# Editing a minibinder against RsfS

Let us begin with a tryptophan. It lies on a strand of the ribosomal silencing factor RsfS from an unclassified Geomicrobium, offering a broad ring for a binder to lean against. Around it, the site takes in other strands, helical segments and a largely nonpolar loop.

Here is the target: MNNKELLKVAVQAADGKNAQNLMALDMKGISILADYFIIGHGGSVKQVQAIANEVKSMAEKAGAEVKRMEGYQEGRWVLVDLGDVVAHIFHEEDRLYYNIEKLWGEADQVEISQMLA

And here is our starting binder, a helical protein of 94 residues: SSPAMLMLKLVLGQMVENPDYKDNPELVDSLKKLADAVMKSGDAPRDPDIDDGFRKAIEADDDDALIETSLRALEKYMPDNPDTQKVIKGIRAQ

The two are predicted to dock like this:
């Protein structure tokens, strides 16, 4: 499975649990640590946990290694490391505080609308 | 490890690709926020030398010291993460 296919699996998993303002960033040439970031949020700790779990579960079912998942218990900012793809699932309040997409404002956004159709 | 430490790792990984990034005021501001979050973490035994390093770098507005202390924090708090040595090596090669 290539990194674009892994990105699609993760995006569809997050969307399947109603992640809000879901976006993807092309990190190639921006960071040595990933090819793509996914950023989304939930309105509650339980929703954040559900989104993160679905990303992890669907990536595993597709044959990807989940290298780590951090922050799950607090459900305020969960990082799911799939290697080439890293998912950042925030509680809405924490997304505003950290403004993670500002740090990577130079990264191209990946068109994900057809992944959600 | 905390989400602040994982984010610090990701920001440092971006600096490997973009050596001039340390001259970016938004990056410096983000590193200071992350350093403050690391110092306020209650999850693990804290290293007072790392905390002192962060405080001194921020007070002196010393970006090089801030970056160096961030690398030491990564090594101390995330020693088993396979990206730790990759990021440290990449930054120090600059």
């Amino acid at each position: 499975m290539n990194n674009k296919e892994l990105l699609k699996v993760a995006v569809q998993a997050a969307d399947g649990k109603n992640a809000q303002n879901l976006m993807a960033l092309d990190m190639k040439g921006i960071s040595i640590l990933a090819d793509y970031f996914i950023i989304g949020h939930g309105g509650s700790v339980k929703q954040v946990q559900a989104i993160a779990n679905e990303v992890k579960s669907m990536a595993e079912k597709a044959g990807a290694e989940v290298k780590r998942m951090e922050g799950y218990q607090e459900g305020r900012w969960v990082l799911v490391d799939l290697g080439d793809v890293v998912a950042h699932i925030f509680h809405e309040e924490d997304r505003l505080y950290y403004n993670i997409e500002k740090l990577w404002g130079e990264a191209d956004q990946v068109e994900i609308s057809q992944m959600l159709a | 490890s905390s989400p602040a430490m994982l984010m610090l790792k990701l920001v440092l990984g971006q600096m490997v690709e973009n050596p001039d990034y340390k001259d970016n005021p938004e990056l410096v501001d983000s590193l200071k926020k992350l350093a403050d979050a690391v110092m306020k973490s209650g999850d693990a035994p804290r290293d007072p030398d790392i905390d002192d390093g962060f405080r001194k770098a921020i007070e002196a507005d010393d970006d090089d010291a801030l970056i160096e202390t961030s690398l030491r924090a990564l090594e101390k708090y995330m020693p088993d993460n396979p990206d730790t040595q990759k990021v440290i090596k990449g930054i120090r090669a600059q």

All the structures and binding effects we discuss are computed, and experiments might tell a different story.

Our tryptophan is the target's Trp77. The binder's first helix meets it with Pro3 and Met7, then runs on to the target loop from Gly29 to Leu33. We compare each design with its parent, the best design so far.

## K9R+N18D+K33V

Together, K9R+N18D+K33V leave the predicted stability of the complex about the same. In helix 1, Arg9 loses lysine's contact with target Leu33, and in the following loop Asp18 drops asparagine's hydrogen bond to the backbone of target Ile30. Binder Val33, in helix 2, grazes target Tyr98 and Ile100 where lysine grazed Tyr97. The binder shifts and its Asp36 gains a hydrogen bond to target Tyr97, so gains may offset losses. We keep the parent.

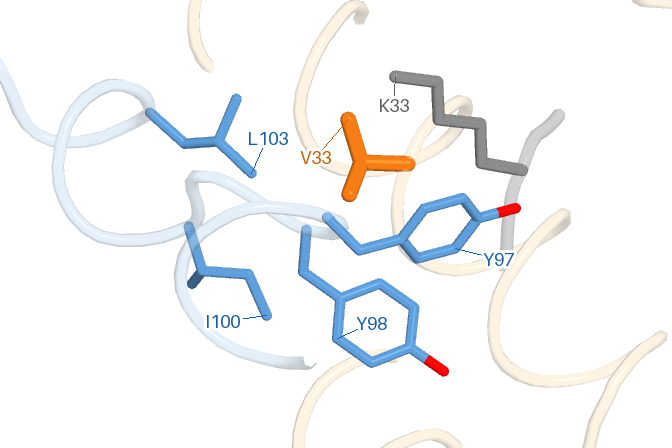
K33V near target Tyr97, Tyr98, Ile100 and Leu103, with the old side chain gray, the new one orange and target residues blue. Here and below, any dashes link polar atoms that lie close in one sampled model; the text counts only contacts that most of the models share.

## V87L

V87L is predicted to make little difference. Valine in helix 5 rests against target Leu33, while leucine finds no lasting partner. Elsewhere, binder Glu26 gains a salt bridge with target Lys102, which may compensate. The edit is set aside.

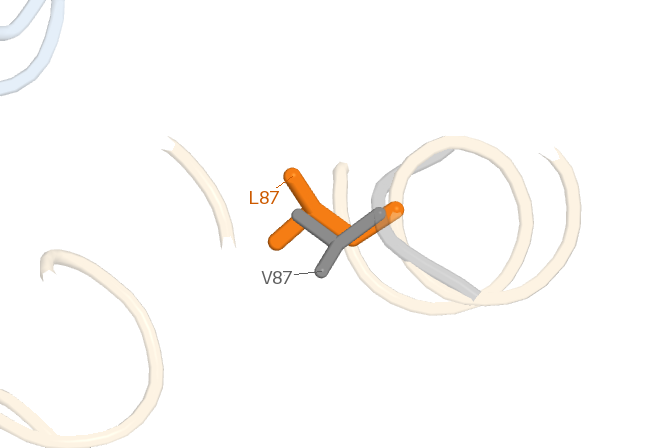
V87L, with the old binder laid onto the new pose and no target residue close enough to draw.

## G13A+E17I+D83L

The combination G13A+E17I+D83L is predicted to destabilize the complex, and we drop it. In the parent, Gly13 and Glu17 of helix 1 face the target loop around Ile32, while Asp83 of helix 5 touches target Leu33. The edited binder cannot be placed reliably, so we have no new contacts to read and cannot blame any single edit.

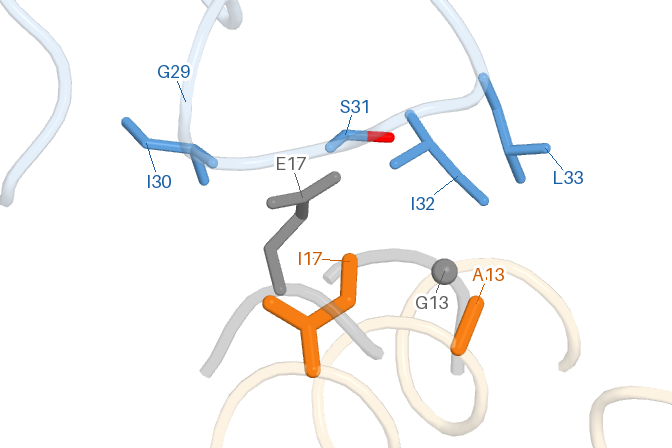
E17I and G13A beside target Gly29, Ile30, Ser31, Ile32 and Leu33.

## L10V

With L10V, modelled stability is essentially unchanged. Valine keeps this helix 1 position against target Leu33 and Phe37 and adds Trp104. The nonpolar patch seems to accept either branched side chain, and leucine stays.

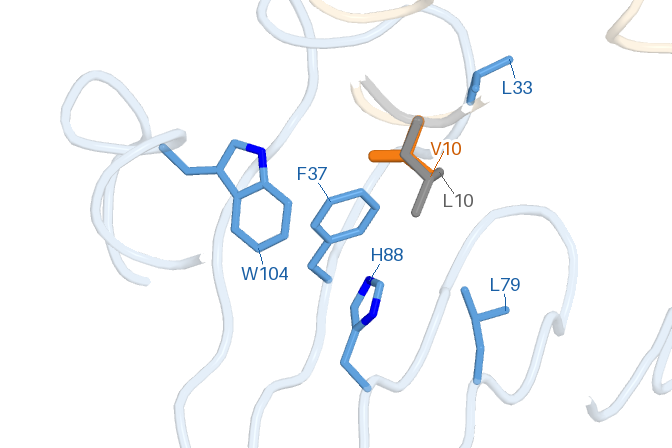
L10V among target Leu33, Phe37, Leu79, His88 and Trp104.

## K9S

K9S is predicted to stabilize the complex greatly. Lysine in helix 1 lies against target Leu33, whereas serine only brushes it, and the binder settles into a different position. Its Ser1 now hydrogen bonds to target Glu70, its Pro3 moves from target Trp77 to Tyr98, and its Leu6 reaches Trp77.

Notice that serine itself contributes almost no contact. Plausibly, removing a long, positive side chain lets the helix seat itself better. This design becomes the parent.

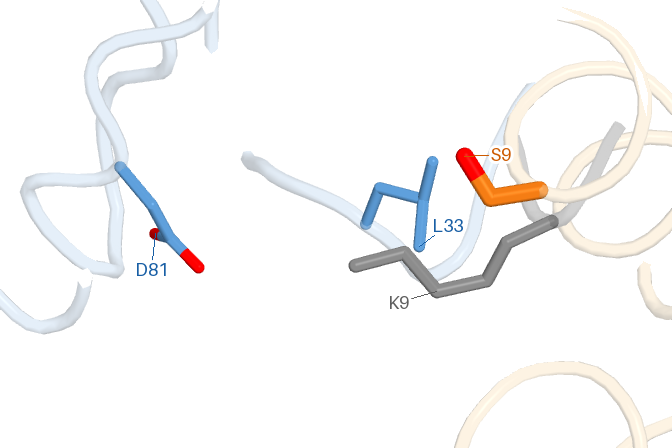
K9S with target Leu33 and Asp81.

## E26D

The prediction for E26D is neutral. In the parent's new position, Glu26 of helix 2 has no persistent partner on the target, and neither does the shorter aspartate. We keep glutamate.

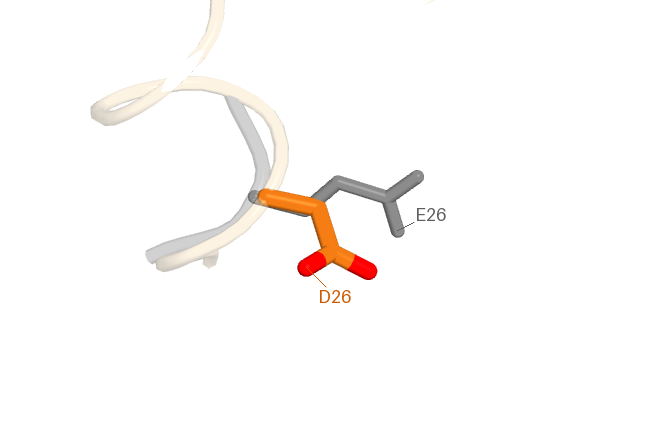
E26D, with no target residue near enough to show.

## K32R+R55H+L66M

As a set, K32R+R55H+L66M are predicted to stabilize the complex. Arg32 in helix 2 skims target Ile32, just as lysine does. His55 in helix 3 keeps arginine's contact with target Tyr97 and adds a hydrogen bond to its backbone. In helix 4, flexible Met66 settles against target Leu103, which leucine hardly reaches.

Both the hydrogen bond and the closer nonpolar fit could help, but we cannot separate their effects. All three edits go forward.

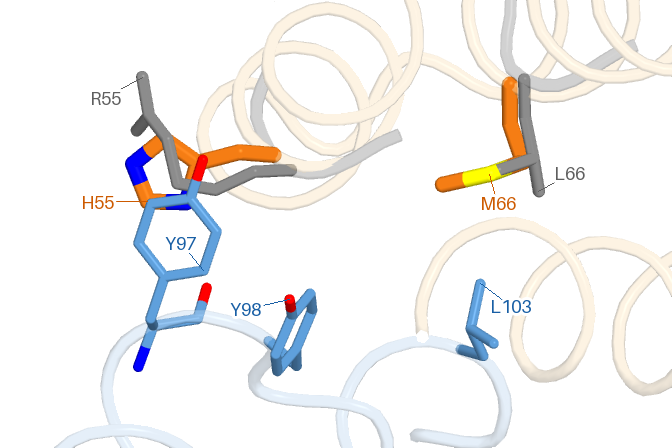
R55H and L66M with target Tyr97, Tyr98 and Leu103.

## A35I

A35I is expected to stabilize the complex, and it joins the parent. Alanine in helix 2 just reaches target Ile32, and isoleucine extends that light touch to Leu33. A larger hydrocarbon may shelter this greasy loop, although such faint contacts explain the gain only in part. Farther away, binder Asp51 gains a hydrogen bond to target Tyr98.

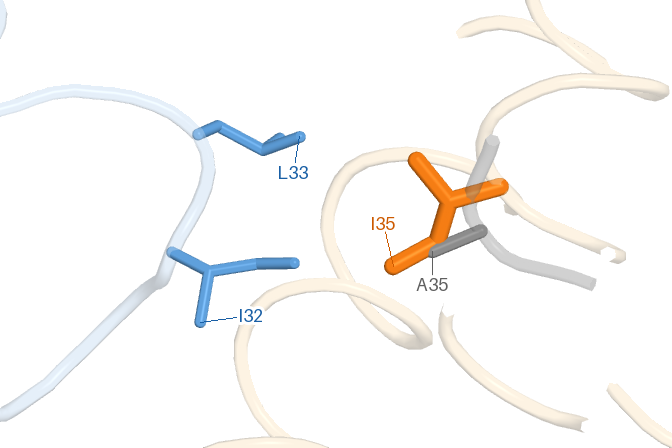
A35I beside target Ile32 and Leu33.

## E59Y

E59Y is predicted to destabilize the complex severely. Glu59 in helix 3 makes a backbone hydrogen bond to target Lys102, and with tyrosine the position disengages. The binder moves, taking its Leu6 and Leu10 off target Trp77. Since tyrosine has the same backbone atoms, we might infer that its ring fits poorly in the parent's arrangement. Glutamate stays.

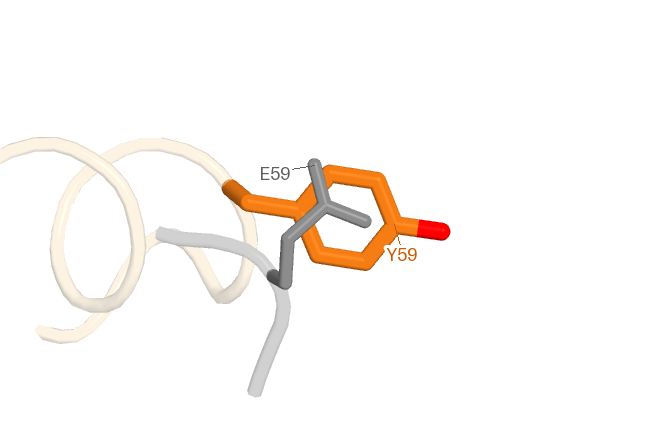
E59Y, with the old binder superimposed on the new pose and no target residue within drawing range.

## G13M

For G13M, we see a large predicted destabilization. Gly13 brings helix 1 close enough for a hydrogen bond between its backbone and that of target Ile32. Methionine touches target Leu33 but loses this bond, and binder Val16 lets go of target Ile32. A side chain here probably props the helix away from the loop, which would also fit the earlier design containing G13A. We retain glycine.

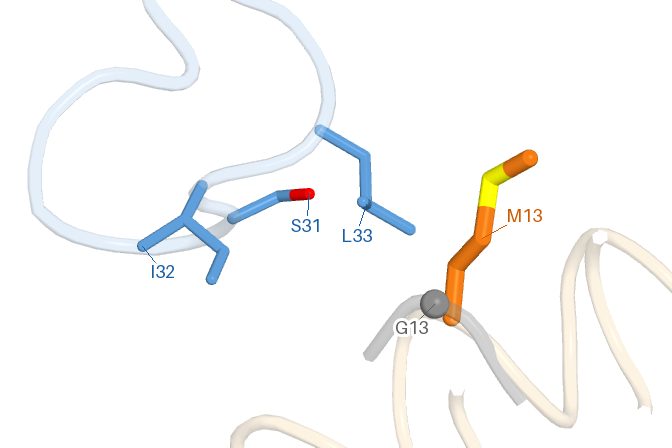
G13M next to target Ser31, Ile32 and Leu33.

## P3R

P3R destabilizes the modelled complex. At the start of helix 1, arginine keeps proline's contacts with target Trp77 and Tyr98 and adds salt bridges to Glu74 and Asp94. But it also brings positive charge close to target Arg76, and hydrogen bonds disappear from binder Ser1 to target Glu70 and from binder Arg46 to target Tyr98. Those costs apparently outweigh the salt bridges, so proline remains.

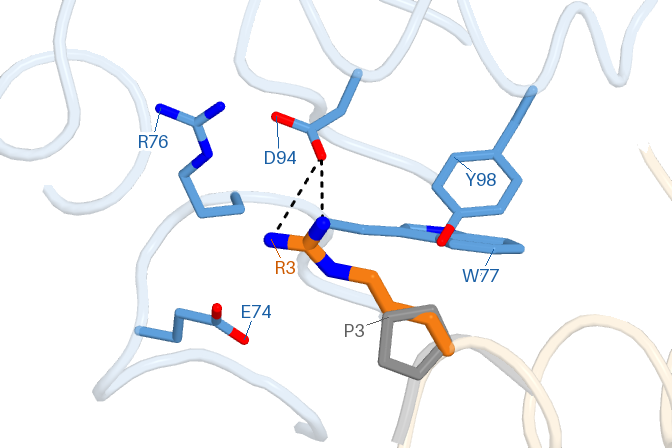
P3R among target Glu74, Arg76, Trp77, Asp94 and Tyr98.

## E17L

E17L is predicted neither to stabilize nor to destabilize the complex appreciably. Leucine in helix 1 covers the same stretch as glutamate, target Gly29 through Ile32, suggesting that the negative charge is dispensable. The parent stands.

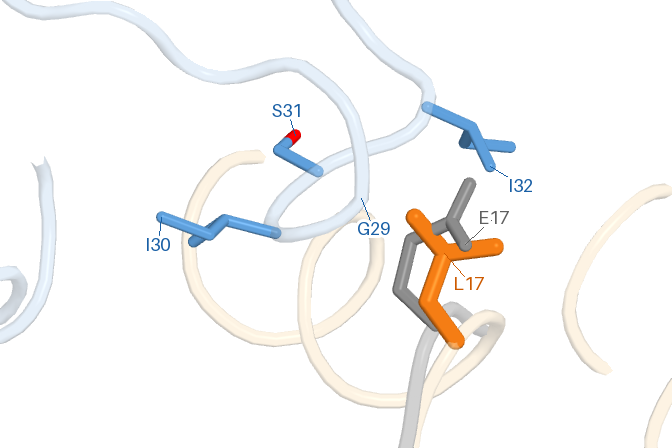
E17L along target Gly29, Ile30, Ser31 and Ile32.

## D51E

Predicted stability holds level with D51E. Either acid reaches from helix 3 to hydrogen bond with target Tyr98, so the extra methylene seems to offer nothing. We stay with aspartate.

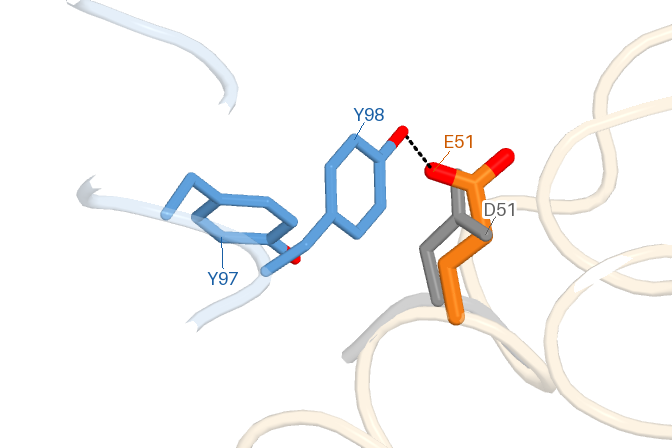
D51E near target Tyr97 and Tyr98.

## E17F+R32K+D51E

The design E17F+R32K+D51E about matches the parent in computed stability. Each new binder residue inherits the old job: Phe17 lies along the target loop, Lys32 leans on target Ile32, and Glu51 bonds to target Tyr98. None is carried forward.

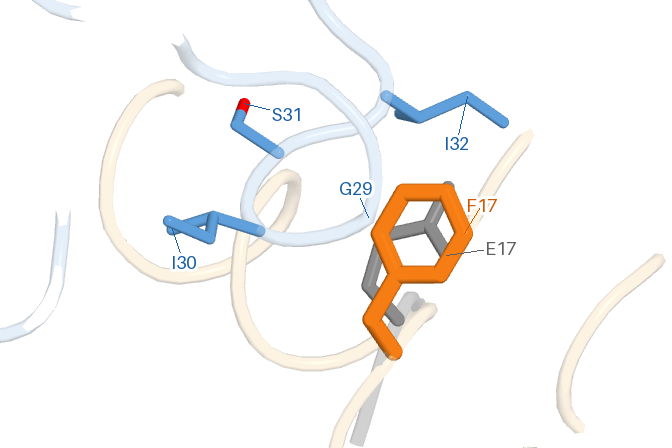
E17F beside the target loop from Gly29 to Ile32.

## D52Y

D52Y is predicted to destabilize the complex sharply, and we discard it. Asp52 in helix 3 makes only glancing contact with target Tyr97, and tyrosine holds on to nothing. Yet the binder is displaced, separating its Ser1 from target Glu70, its Pro3 from Tyr98 and its Leu6 from Trp77. Bulk may be the trouble, but the local contacts do not explain so large an effect.

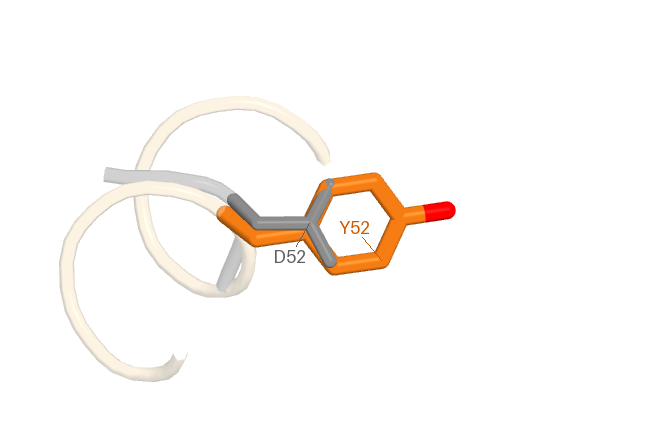
D52Y, with the old binder overlaid on the new pose and no target residue close enough to appear.

## E17K

Reversing a charge with E17K has little predicted effect. Lysine follows target Gly29 through Ile32 as glutamate does. Binder Gln14 gains a hydrogen bond to target Trp104, as in the Leu17 and Phe17 designs, without evident benefit. The parent is unchanged.

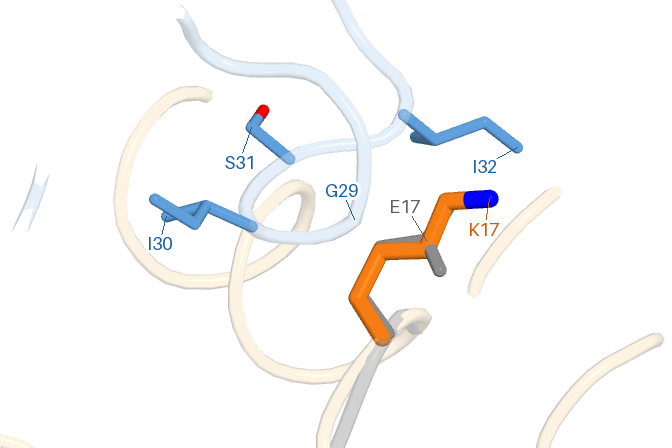
E17K against target Gly29, Ile30, Ser31 and Ile32.

## L6E

L6E is expected to destabilize the complex strongly. Leucine in helix 1 nestles against target Glu70, Trp77 and Leu79. Glutamate gains a salt bridge to target Arg68, but it loses the tryptophan and sits near the like charge of Glu70, while the binder changes position. An acid appears ill suited to this partly nonpolar spot, and we keep leucine.

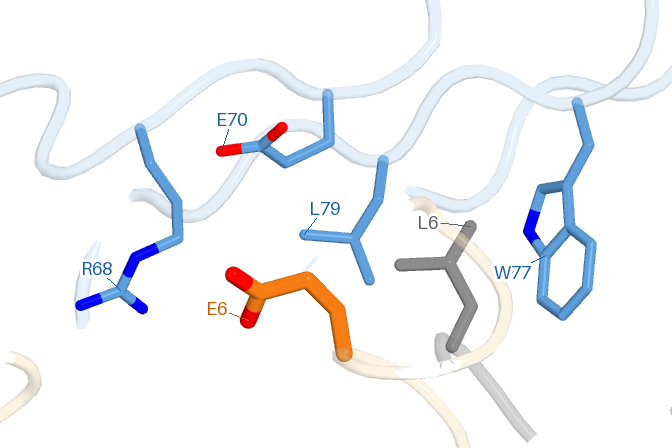
L6E with target Arg68, Glu70, Trp77 and Leu79.

## The interface as a whole

The best design overall carries K9S+K32R+A35I+R55H+L66M. Its interface is modelled with confidence, and its complex is predicted to be far more stable than the starting one.

Its sequence is: SSPAMLMLSLVLGQMVENPDYKDNPELVDSLRKLIDAVMKSGDAPRDPDIDDGFHKAIEADDDDAMIETSLRALEKYMPDNPDTQKVIKGIRAQ

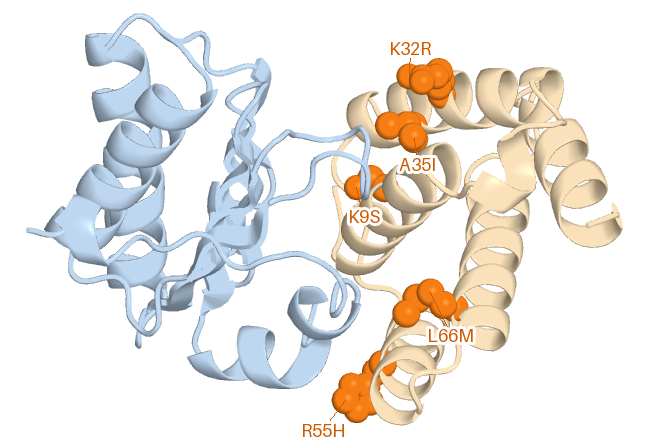
The whole final complex, with the target pale blue, the binder pale orange and side chains that differ from the start as orange spheres.

So what does RsfS want from a binder? The predictions favor a nonpolar face on helix 1, with Pro3, Leu6, Met7 and Leu10 gathered around target Trp77. They favor a small serine at binder position 9, and glycine at 13 for a close backbone approach to target Ile32. Binder position 17 is forgiving, accepting acidic, basic, aliphatic or aromatic side chains.

Beyond that helix, the favored binder offers hydrogen bonding residues at 51 and 55 to target Tyr98 and Tyr97, backbone bonds from 58 and 59 to target Lys102, and nonpolar side chains at 35 and 66 toward the target loop and Leu103. Remember that His55 and Met66 are supported only jointly with Arg32.

The predictions argue against bulk at binder position 13, tyrosine at 52 or 59, arginine at 3 and glutamate at 6. In those last two cases, new salt bridges do not appear to repay the contacts they displace.